# Mutating a Nanobody Against Bacterial Arsenate Reductase

Target, a bacterial arsenate reductase: MTELTIFHNPRCSKSRQTLQLLTDKDLSPVVFEYLKTPPTVEELRNILNLLGFDDARQLMRKKEAEYKELELDNSALSQDDLIKAMVETPKLIERPIVINNGQARIGRPPESVLEIL

Starting nanobody (VHH): QVQLVETGGGLVQPGGSLRLSCTASGFTFSKYVMHWVRQAPGKGLEWLSGIWNTGNIAFYADSVKGRFTISRDNAKNTLYLQMNSLQPDDTAVYFCAKKLSPYSDDDDYYWGQGTQVTVSS

Backbone model:
Amino acid sequence: MTELTIFHNPRCSKSRQTLQLLTDKDLSPVVFEYLKTPPTVEELRNILNLLGFDDARQLMRKKEAEYKELELDNSALSQDDLIKAMVETPKLIERPIVINNGQARIGRPPESVLEIL
Amino acid sequence: QVQLVETGGGLVQPGGSLRLSCTASGFTFSKYVMHWVRQAPGKGLEWLSGIWNTGNIAFYADSVKGRFTISRDNAKNTLYLQMNSLQPDDTAVYFCAKKLSPYSDDDDYYWGQGTQVTVSS
Repeated sequence: MTELTIFHNPRCSKSRQTLQLLTDKDLSPVVFEYLKTPPTVEELRNILNLLGFDDARQLMRKKEAEYKELELDNSALSQDDLIKAMVETPKLIERPIVINNGQARIGRPPESVLEIL
Repeated sequence: QVQLVETGGGLVQPGGSLRLSCTASGFTFSKYVMHWVRQAPGKGLEWLSGIWNTGNIAFYADSVKGRFTISRDNAKNTLYLQMNSLQPDDTAVYFCAKKLSPYSDDDDYYWGQGTQVTVSS
């Protein structure tokens, strides 16, 4: 993704605050509602790379029931297995994620995304 | 009562194959990641393989990757292990296993009685 994009969950306060920061700066991000249309395996792989994450678990919400149910902390799971888990269960994905100019940040806190604008 | 019953073990020559089955009862099989482990004579338990609730993802220890295939049939409450290219150091008692509950923070597991696999010429 070469265009300013936000992986957005409208029910998440950090996601809303991050989108507001972008719009307050007169930016028009592509809003990607990943819970409605999950990202592809390749898109997640790219996001992990842009965030500098060696382990897909770094992008996961580990308190979700599905994290425990699928035993995602098991070290024998490959990175591709973990990415597939996020595609199949998108609520596992930490949010918001902002992508711009080949860089990515998680908006926690929301202001962190200003670093890549 | 939780029960896990392994079958299909036996004596096989090096290079041979066996298919193990584990019949589960007393719990909702489809809610659990299921595992195979083994214990060779005089050794501790060795984890071999796991498979997700739906069967769509299986994962393996390096020692068996490429030779063993885990699968499950949730309609029959049965877990399988297809073992190919067996060697003498695969000789062990093989157990299927599951966590005490699907949401447990503990690493405590239920085990079956096991089935003996012996690989020798």

The site spanned two helical stretches of the target and the loop between them. Hydrophobic Leu70, Leu77 and Ala85 lay among charged residues, including Lys68, Glu69, Glu71, Asp81, Lys84 and Glu88. Numbering is sequential along each chain and follows no antibody scheme.

All structures and effects on binding were computed, so they are plausible estimates and not measurements. Each mutant was made from the best design so far, called the reference, and compared with it. Mutated residues always belong to the nanobody.

## 1. His35 to Tyr, Asn56 to Glu

In the starting design, His35 in CDR1 hydrogen-bonded to target Glu71, and Asn56 in CDR2 to target Glu88. In the mutant with Tyr35 and Glu56, predicted binding was greatly diminished.

No reliable binding pose emerged. Tyrosine may have been too long for the space beside Glu71, and the new glutamate may have repelled Glu88, but the effects could not be separated.

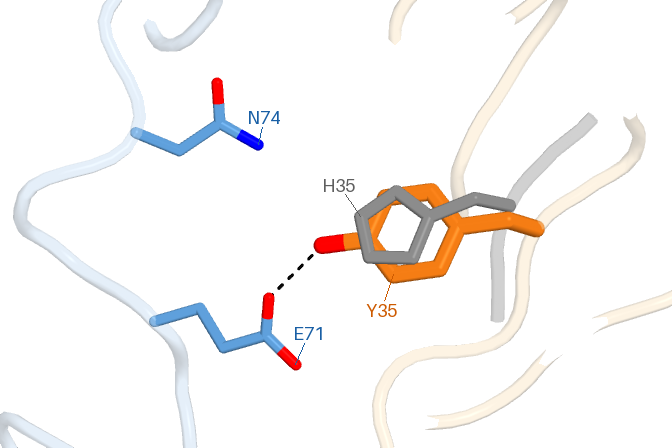
His35 to Tyr near target Glu71 and Asn74, with the old side chain gray, the new one orange and target residues blue. Throughout, dashed lines are the polar contacts of just the one model drawn; a bond that most other predictions lack is treated as absent in the text.

## 2. Asn53 to Arg, Asn56 to Ser

These CDR2 asparagines hydrogen-bonded to target Glu69 and Glu88, respectively. When binding was assessed, the mutant was predicted to bind far less strongly than the reference.

Its placement on the target was uncertain. Arginine looks like a natural partner for glutamate, but its length may have been hard to accommodate here.

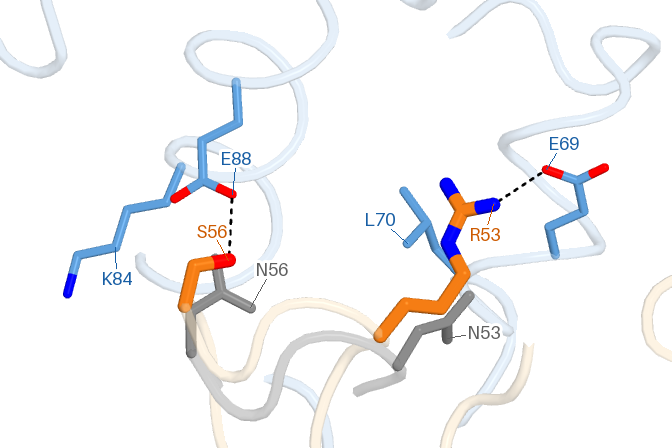
Asn53 to Arg and Asn56 to Ser, with target Glu69, Leu70, Lys84 and Glu88.

## 3. Ile57 to Asp, Asp105 to Asn

Ile57 in CDR2 rested against target Asp81 and Lys84, while Asp105 in CDR3 formed a salt bridge with target Lys68. Were these mutations adopted, the target would be held far more weakly, according to the prediction.

The complex could not be modelled with confidence. Aspartate at 57 would remove hydrophobic surface and bring a like charge toward target Asp81, a plausible penalty, although position 105 also lost its charge.

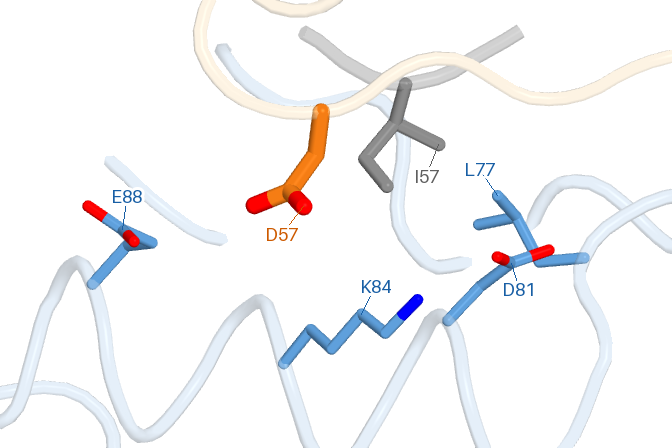
Ile57 to Asp, with target Leu77, Asp81, Lys84 and Glu88.

## 4. Phe59 to Leu, Asp105 to Gln

Phe59 in CDR2 covered target loop residues Asn74, Ala76 and Leu77, and Asp105 paired with target Lys68. It seemed from the prediction that the mutant bound much less strongly than the reference.

There was no dependable pose to inspect. Leucine is hydrophobic but lacks a broad, flat ring, which this loop may require; the glutamine's share remained unknown.

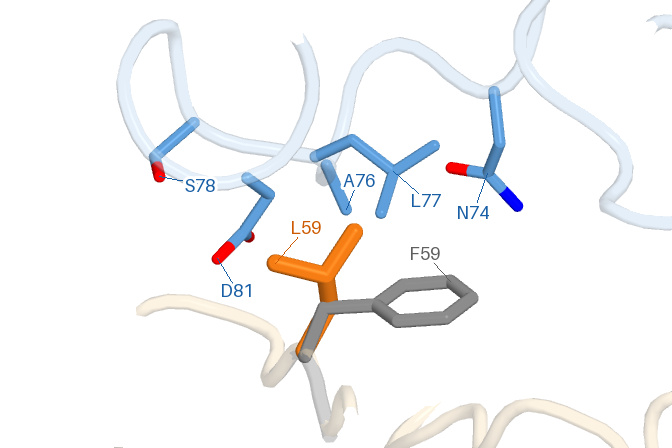
Phe59 to Leu, overlaid on the reference pose, with target Asn74, Ala76 and Leu77.

## 5. Ala58 to Lys, Pro102 to Glu

Ala58 in CDR2 only grazed target Asp81, and Pro102 in CDR3 lay at the fringe of target Lys68 and Glu69. The predicted affinity conferred by the mutations trailed that of the reference by a wide margin.

No clear docking arrangement was found, and such slight original contacts did not explain the loss. Removing proline may have loosened CDR3.

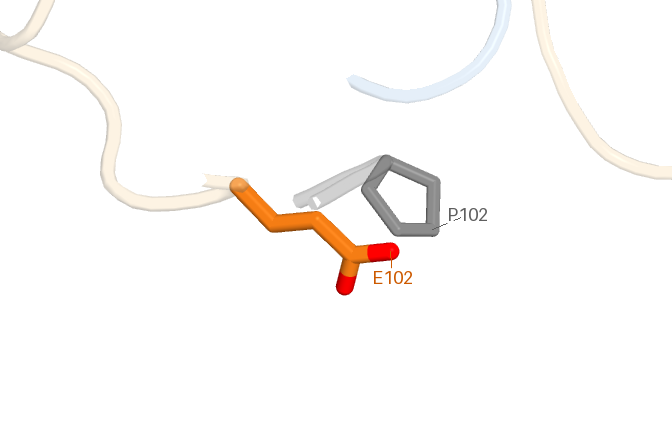
Pro102 to Glu, overlaid on the reference pose, with no target residue near enough to draw.

## 6. Trp52 to Val, Asp105 to Leu

Trp52 in CDR2 hydrogen-bonded to the backbone of target Leu70 and lay against Leu70, Leu72, Leu77 and Ala85. Asp105 supplied the salt bridge to target Lys68. As a result of the mutations, predicted affinity decreased sharply, and the starting design remained the reference.

The new contacts could not be established. Valine may have been too short to reach the hydrophobic patch, or leucine poorly suited to the polar surroundings of position 105.

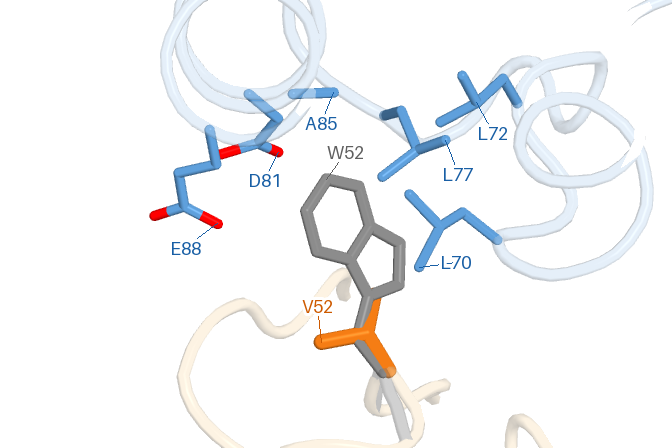
Trp52 to Val, overlaid on the reference pose, with target Leu70, Leu72, Leu77 and Ala85.

## 7. Asn53 to Pro, Leu100 to Val

Asn53 hydrogen-bonded to target Glu69, whereas Leu100 in CDR3 had no consistent target contact. In the mutant with Pro53 and Val100, predicted binding was enhanced, and this design became the reference.

Pro53 settled against target Leu70, and nanobody Tyr103 gained a hydrogen bond to target Glu69. Nanobody Lys99 lost its contact with target Glu71, and the salt bridge from Asp105 disappeared, suggesting that it was dispensable. Proline may have helped by adding nonpolar contact and stiffening CDR2. Val100 made no lasting contact, but an indirect contribution was possible.

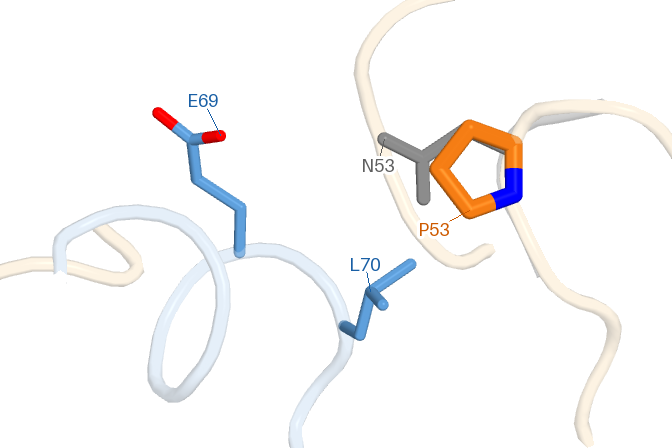
Asn53 to Pro, with target Glu69 and Leu70.

## 8. Asn56 to Pro, Tyr103 to Thr

Asn56 hydrogen-bonded to target Glu88. Tyr103 in CDR3 lay along target Ala65, Lys68 and Glu69, hydrogen-bonding to the last. On assessment, the mutant was predicted to bind less strongly than the reference.

Pro56 had no stable contact, and Thr103 touched only Glu69, without the hydrogen bond. Nanobody Lys99 and Asp105 regained their earlier contacts, which apparently did not offset these losses.

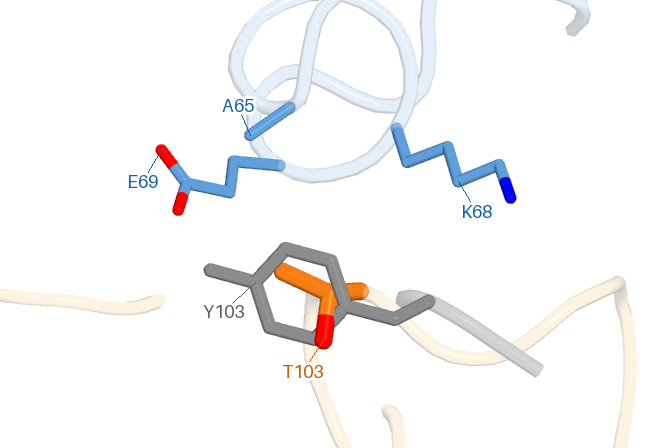
Tyr103 to Thr, with target Ala65, Lys68 and Glu69.

## 9. Phe59 to His, Pro102 to Arg

Phe59 covered target Asn74, Ala76 and Leu77, and Pro102 now rested on target Glu69. With these mutations adopted, the target would be expected to be held far more weakly.

His59 lost contact with Asn74, and nanobody Trp52 lost its hydrogen bond to the target backbone. Arg102 formed a salt bridge with Glu69, and the contacts of nanobody Lys99 and Asp105 returned. The added charge pairs probably could not compensate for a poorer CDR2 fit or the loss of proline's rigidity.

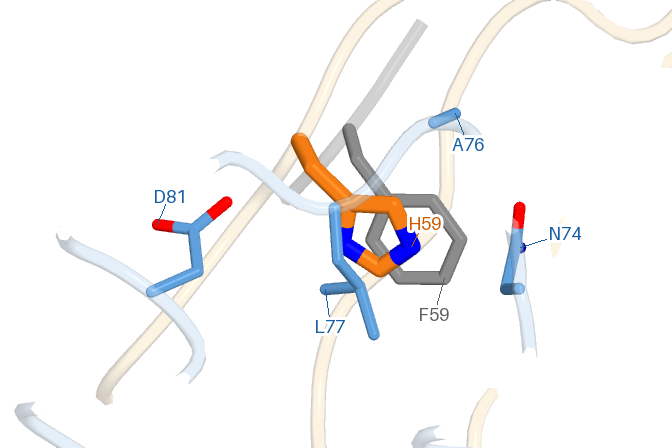
Phe59 to His, with target Asn74, Ala76, Leu77 and Asp81.

## 10. Trp52 to Ile, Asn56 to Ser

Trp52 spanned the target's hydrophobic patch and hydrogen-bonded to its Leu70 backbone, while Asn56 bonded to target Glu88. In the prediction, the mutant seemed to bind more strongly than the reference, which it replaced.

Ile52 kept only the packing against Leu70. Ser56 retained the bond to Glu88 and added a backbone hydrogen bond with target Lys84, and nanobody Ile57 reached target Ala85. The smaller side chains may have let CDR2 sit closer to this helix. Ser56 had also appeared in mutant 2, which suggests that the loss there arose from Arg53 or the different context.

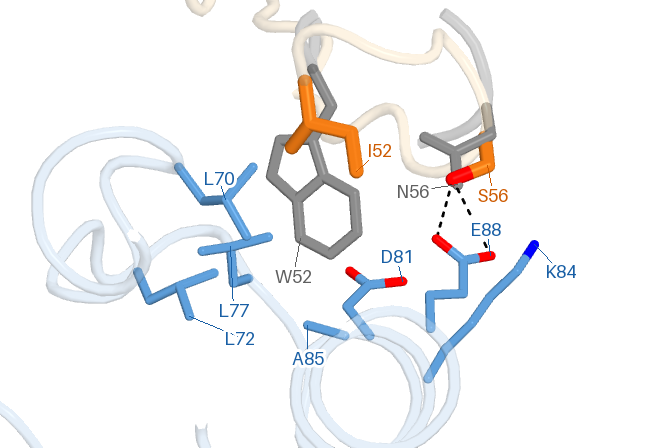
Trp52 to Ile and Asn56 to Ser, with target Leu70, Leu77, Lys84, Ala85 and Glu88.

## 11. Ile52 to Leu, Pro53 to Ile

Both original residues leaned on target Leu70. The computed affinity conferred by the mutations roughly equalled that of the reference, which was retained.

Leu52 and Ile53 both still contacted Leu70. This patch appeared to accept different aliphatic side chains of moderate size, with no strict need for proline's ring.

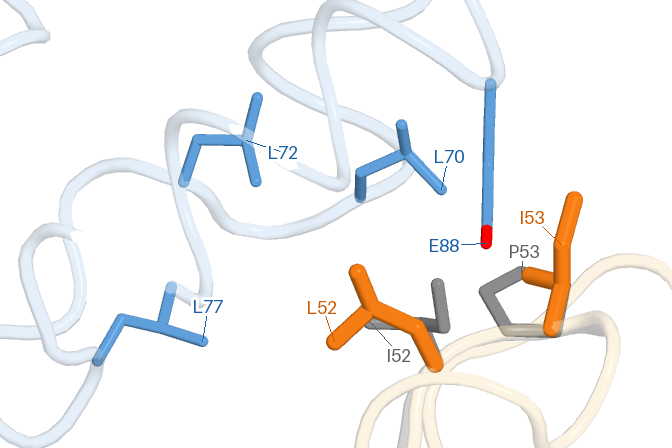
Ile52 to Leu and Pro53 to Ile, with target Leu70, Leu72, Leu77 and Glu88.

## 12. Pro53 to Trp, Phe59 to Gly

Pro53 touched target Leu70, and Phe59 lay over target Asn74, Ala76 and Leu77. With these mutations, predicted affinity decreased steeply.

Trp53 reached target Glu69 as well as Leu70, but Gly59 scarcely met Ala76 and Leu77. Losing the phenyl ring was a likely cause, consistent with mutants 4 and 9, although tryptophan's bulk could have contributed.

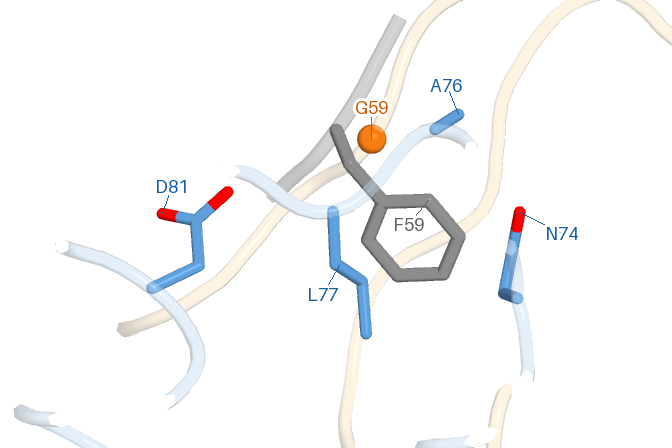
Phe59 to Gly, with target Asn74, Ala76, Leu77 and Asp81.

## 13. Ser56 to Gly, Tyr103 to Trp

Ser56 hydrogen-bonded to target Lys84 and Glu88. Tyr103 contacted target Lys68 and hydrogen-bonded to Glu69. In the mutant with Gly56 and Trp103, modelled binding was severely diminished.

Gly56 only brushed Glu88, Trp103 touched Glu69 without bonding to it, and nanobody Pro102 lost its contact there. As in mutant 8, hydrogen bonds vanished at both positions together, so either loss might have been responsible.

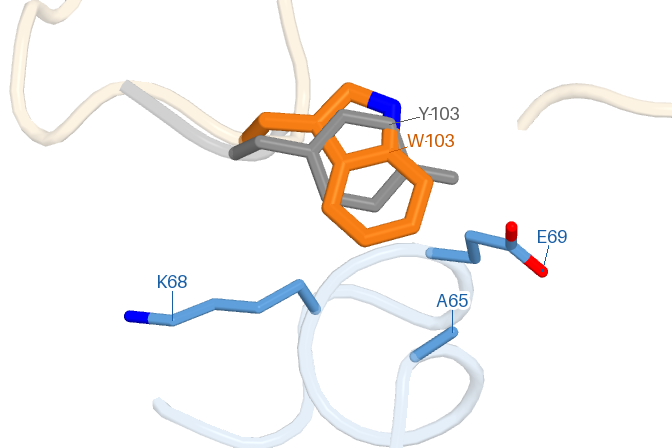
Tyr103 to Trp, with target Ala65, Lys68 and Glu69.

## 14. His35 to Asn, Thr54 to Lys

His35 hydrogen-bonded to target Glu71, and Thr54 in CDR2 made only marginal contact with target Glu88. The assessment predicted that this mutant bound less strongly than the reference.

Asn35 kept the hydrogen bond, and Lys54 formed a salt bridge with Glu88. Nanobody Ile52 and Ile57 also met Glu88, and framework Trp47 reached target Leu77. However, Pro53 left target Leu70, Ser56 lost its bond to target Lys84, and Ile57 left target Asp81. CDR2 appeared to have shifted into a less favorable position.

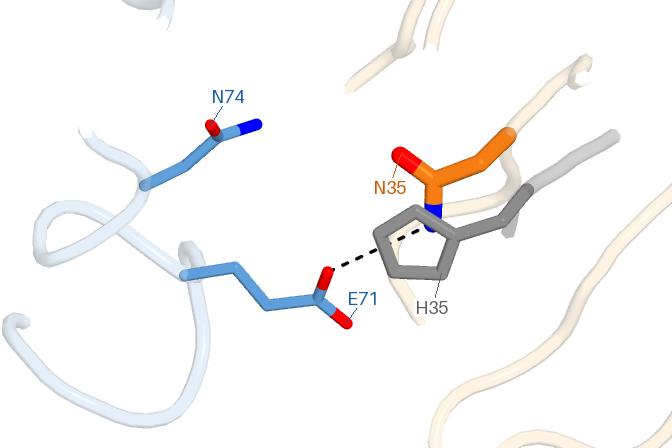
His35 to Asn, with target Glu71 and Asn74.

## 15. Val33 to Arg, Ile52 to Trp

Val33 in CDR1 sat against target Leu70 and Glu71, and Ile52 also touched Leu70. Were this pair adopted, the predicted hold on the target would be far weaker.

No trustworthy pose resulted. Because tryptophan had been accommodated at 52 earlier, suspicion fell mainly on arginine crowding a hydrophobic contact, though tryptophan might also have suited the altered CDR2 poorly.

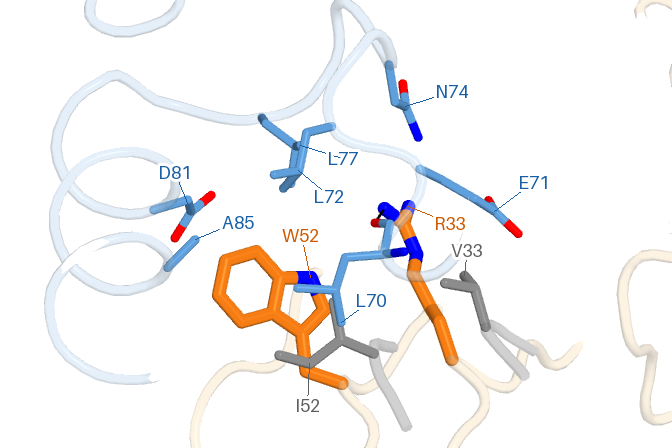
Val33 to Arg and Ile52 to Trp, with target Leu70, Glu71, Leu72 and Leu77.

## 16. Ile57 to Val, Tyr103 to Arg

Ile57 lay against target Asp81, Lys84 and Ala85, while Tyr103 contacted target Lys68 and hydrogen-bonded to Glu69. As modelled, the mutant seemed to bind much less strongly than the reference.

Val57 no longer reached Ala85. Arg103 touched target Ala65 and formed a salt bridge with Glu69, and nanobody Thr54 gained a hydrogen bond to target Glu88. Meanwhile, Ile52 parted from target Leu70 and Pro102 from target Glu69. The lost packing probably outweighed the polar gains.

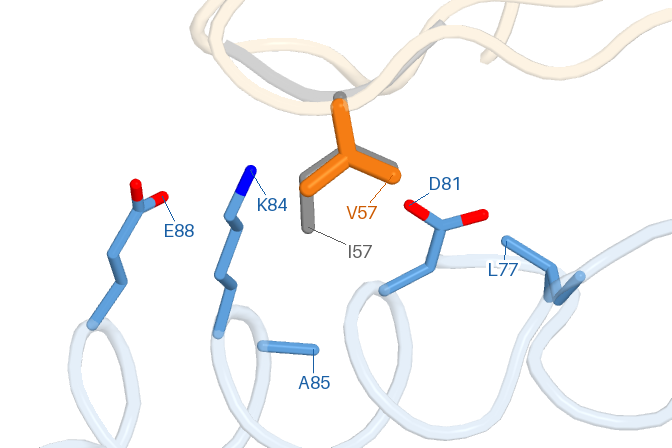
Ile57 to Val, with target Asp81, Lys84, Ala85 and Glu88.

## 17. Asp106 to Thr, Tyr109 to Trp

Neither CDR3 residue contacted the target consistently in the reference, although Tyr109 had hydrogen-bonded to target Glu71 in the starting design. The predicted affinity conferred by the mutations exceeded that of the reference, and both were kept.

Thr106 and Trp109 made no persistent target contact either, so contacts did not explain the gain. An effect on the shape of CDR3 was one possibility.

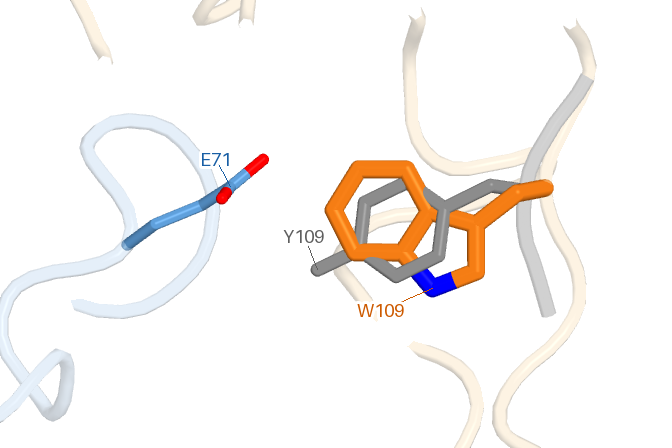
Tyr109 to Trp, with target Glu71.

## The final design and the target's preferences

Mutant 17 was the best overall, with predicted binding far better than that of the starting design and a confidently modelled interface. It carried Trp52 to Ile, Asn53 to Pro, Asn56 to Ser, Leu100 to Val, Asp106 to Thr and Tyr109 to Trp.

Final sequence: QVQLVETGGGLVQPGGSLRLSCTASGFTFSKYVMHWVRQAPGKGLEWLSGIIPTGSIAFYADSVKGRFTISRDNAKNTLYLQMNSLQPDDTAVYFCAKKVSPYSDTDDWYWGQGTQVTVSS

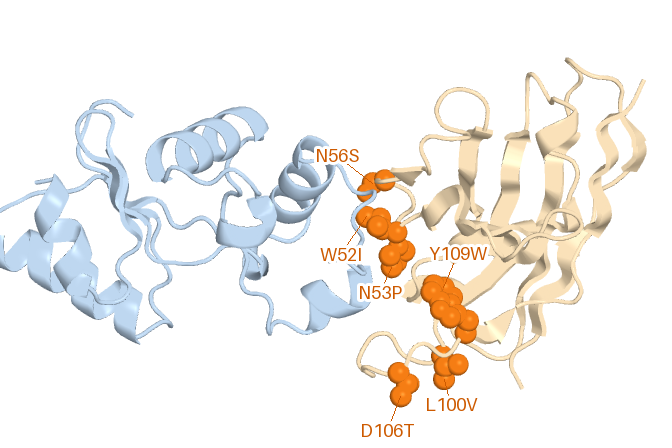
The final complex, with the target pale blue, the nanobody pale orange and side chains that differ from the start as orange spheres.

Because mutations came in pairs, preferences at single positions are inferences. The predictions favored moderately sized nonpolar side chains around target Leu70, supplied by Val33, Ile52 and Pro53, with Leu52 and Ile53 together serving about as well. They also favored Phe59 over the target loop at Asn74, Ala76 and Leu77, with framework Trp47 alongside, and Ile57 against the target helix at Asp81, Lys84 and Ala85.

Around this packing, the favored designs met the target's glutamates with hydrogen bonds: His35 to target Glu71, Ser56 to target Glu88 and Tyr103 to target Glu69. Nanobody Lys99 and Pro102 added packing, while Val100, Thr106 and Trp109 accompanied predicted gains without steady contact.

The predictions argued against replacing Phe59 or Tyr103, shortening Ile57, removing the hydrogen-bonding side chain at 56 or crowding target Leu70 with long, charged residues. Every mutant that introduced a charged side chain fared worse, even when a new salt bridge formed. Despite the site's many charges, the predictions favored close nonpolar packing bordered by well-placed hydrogen bonds.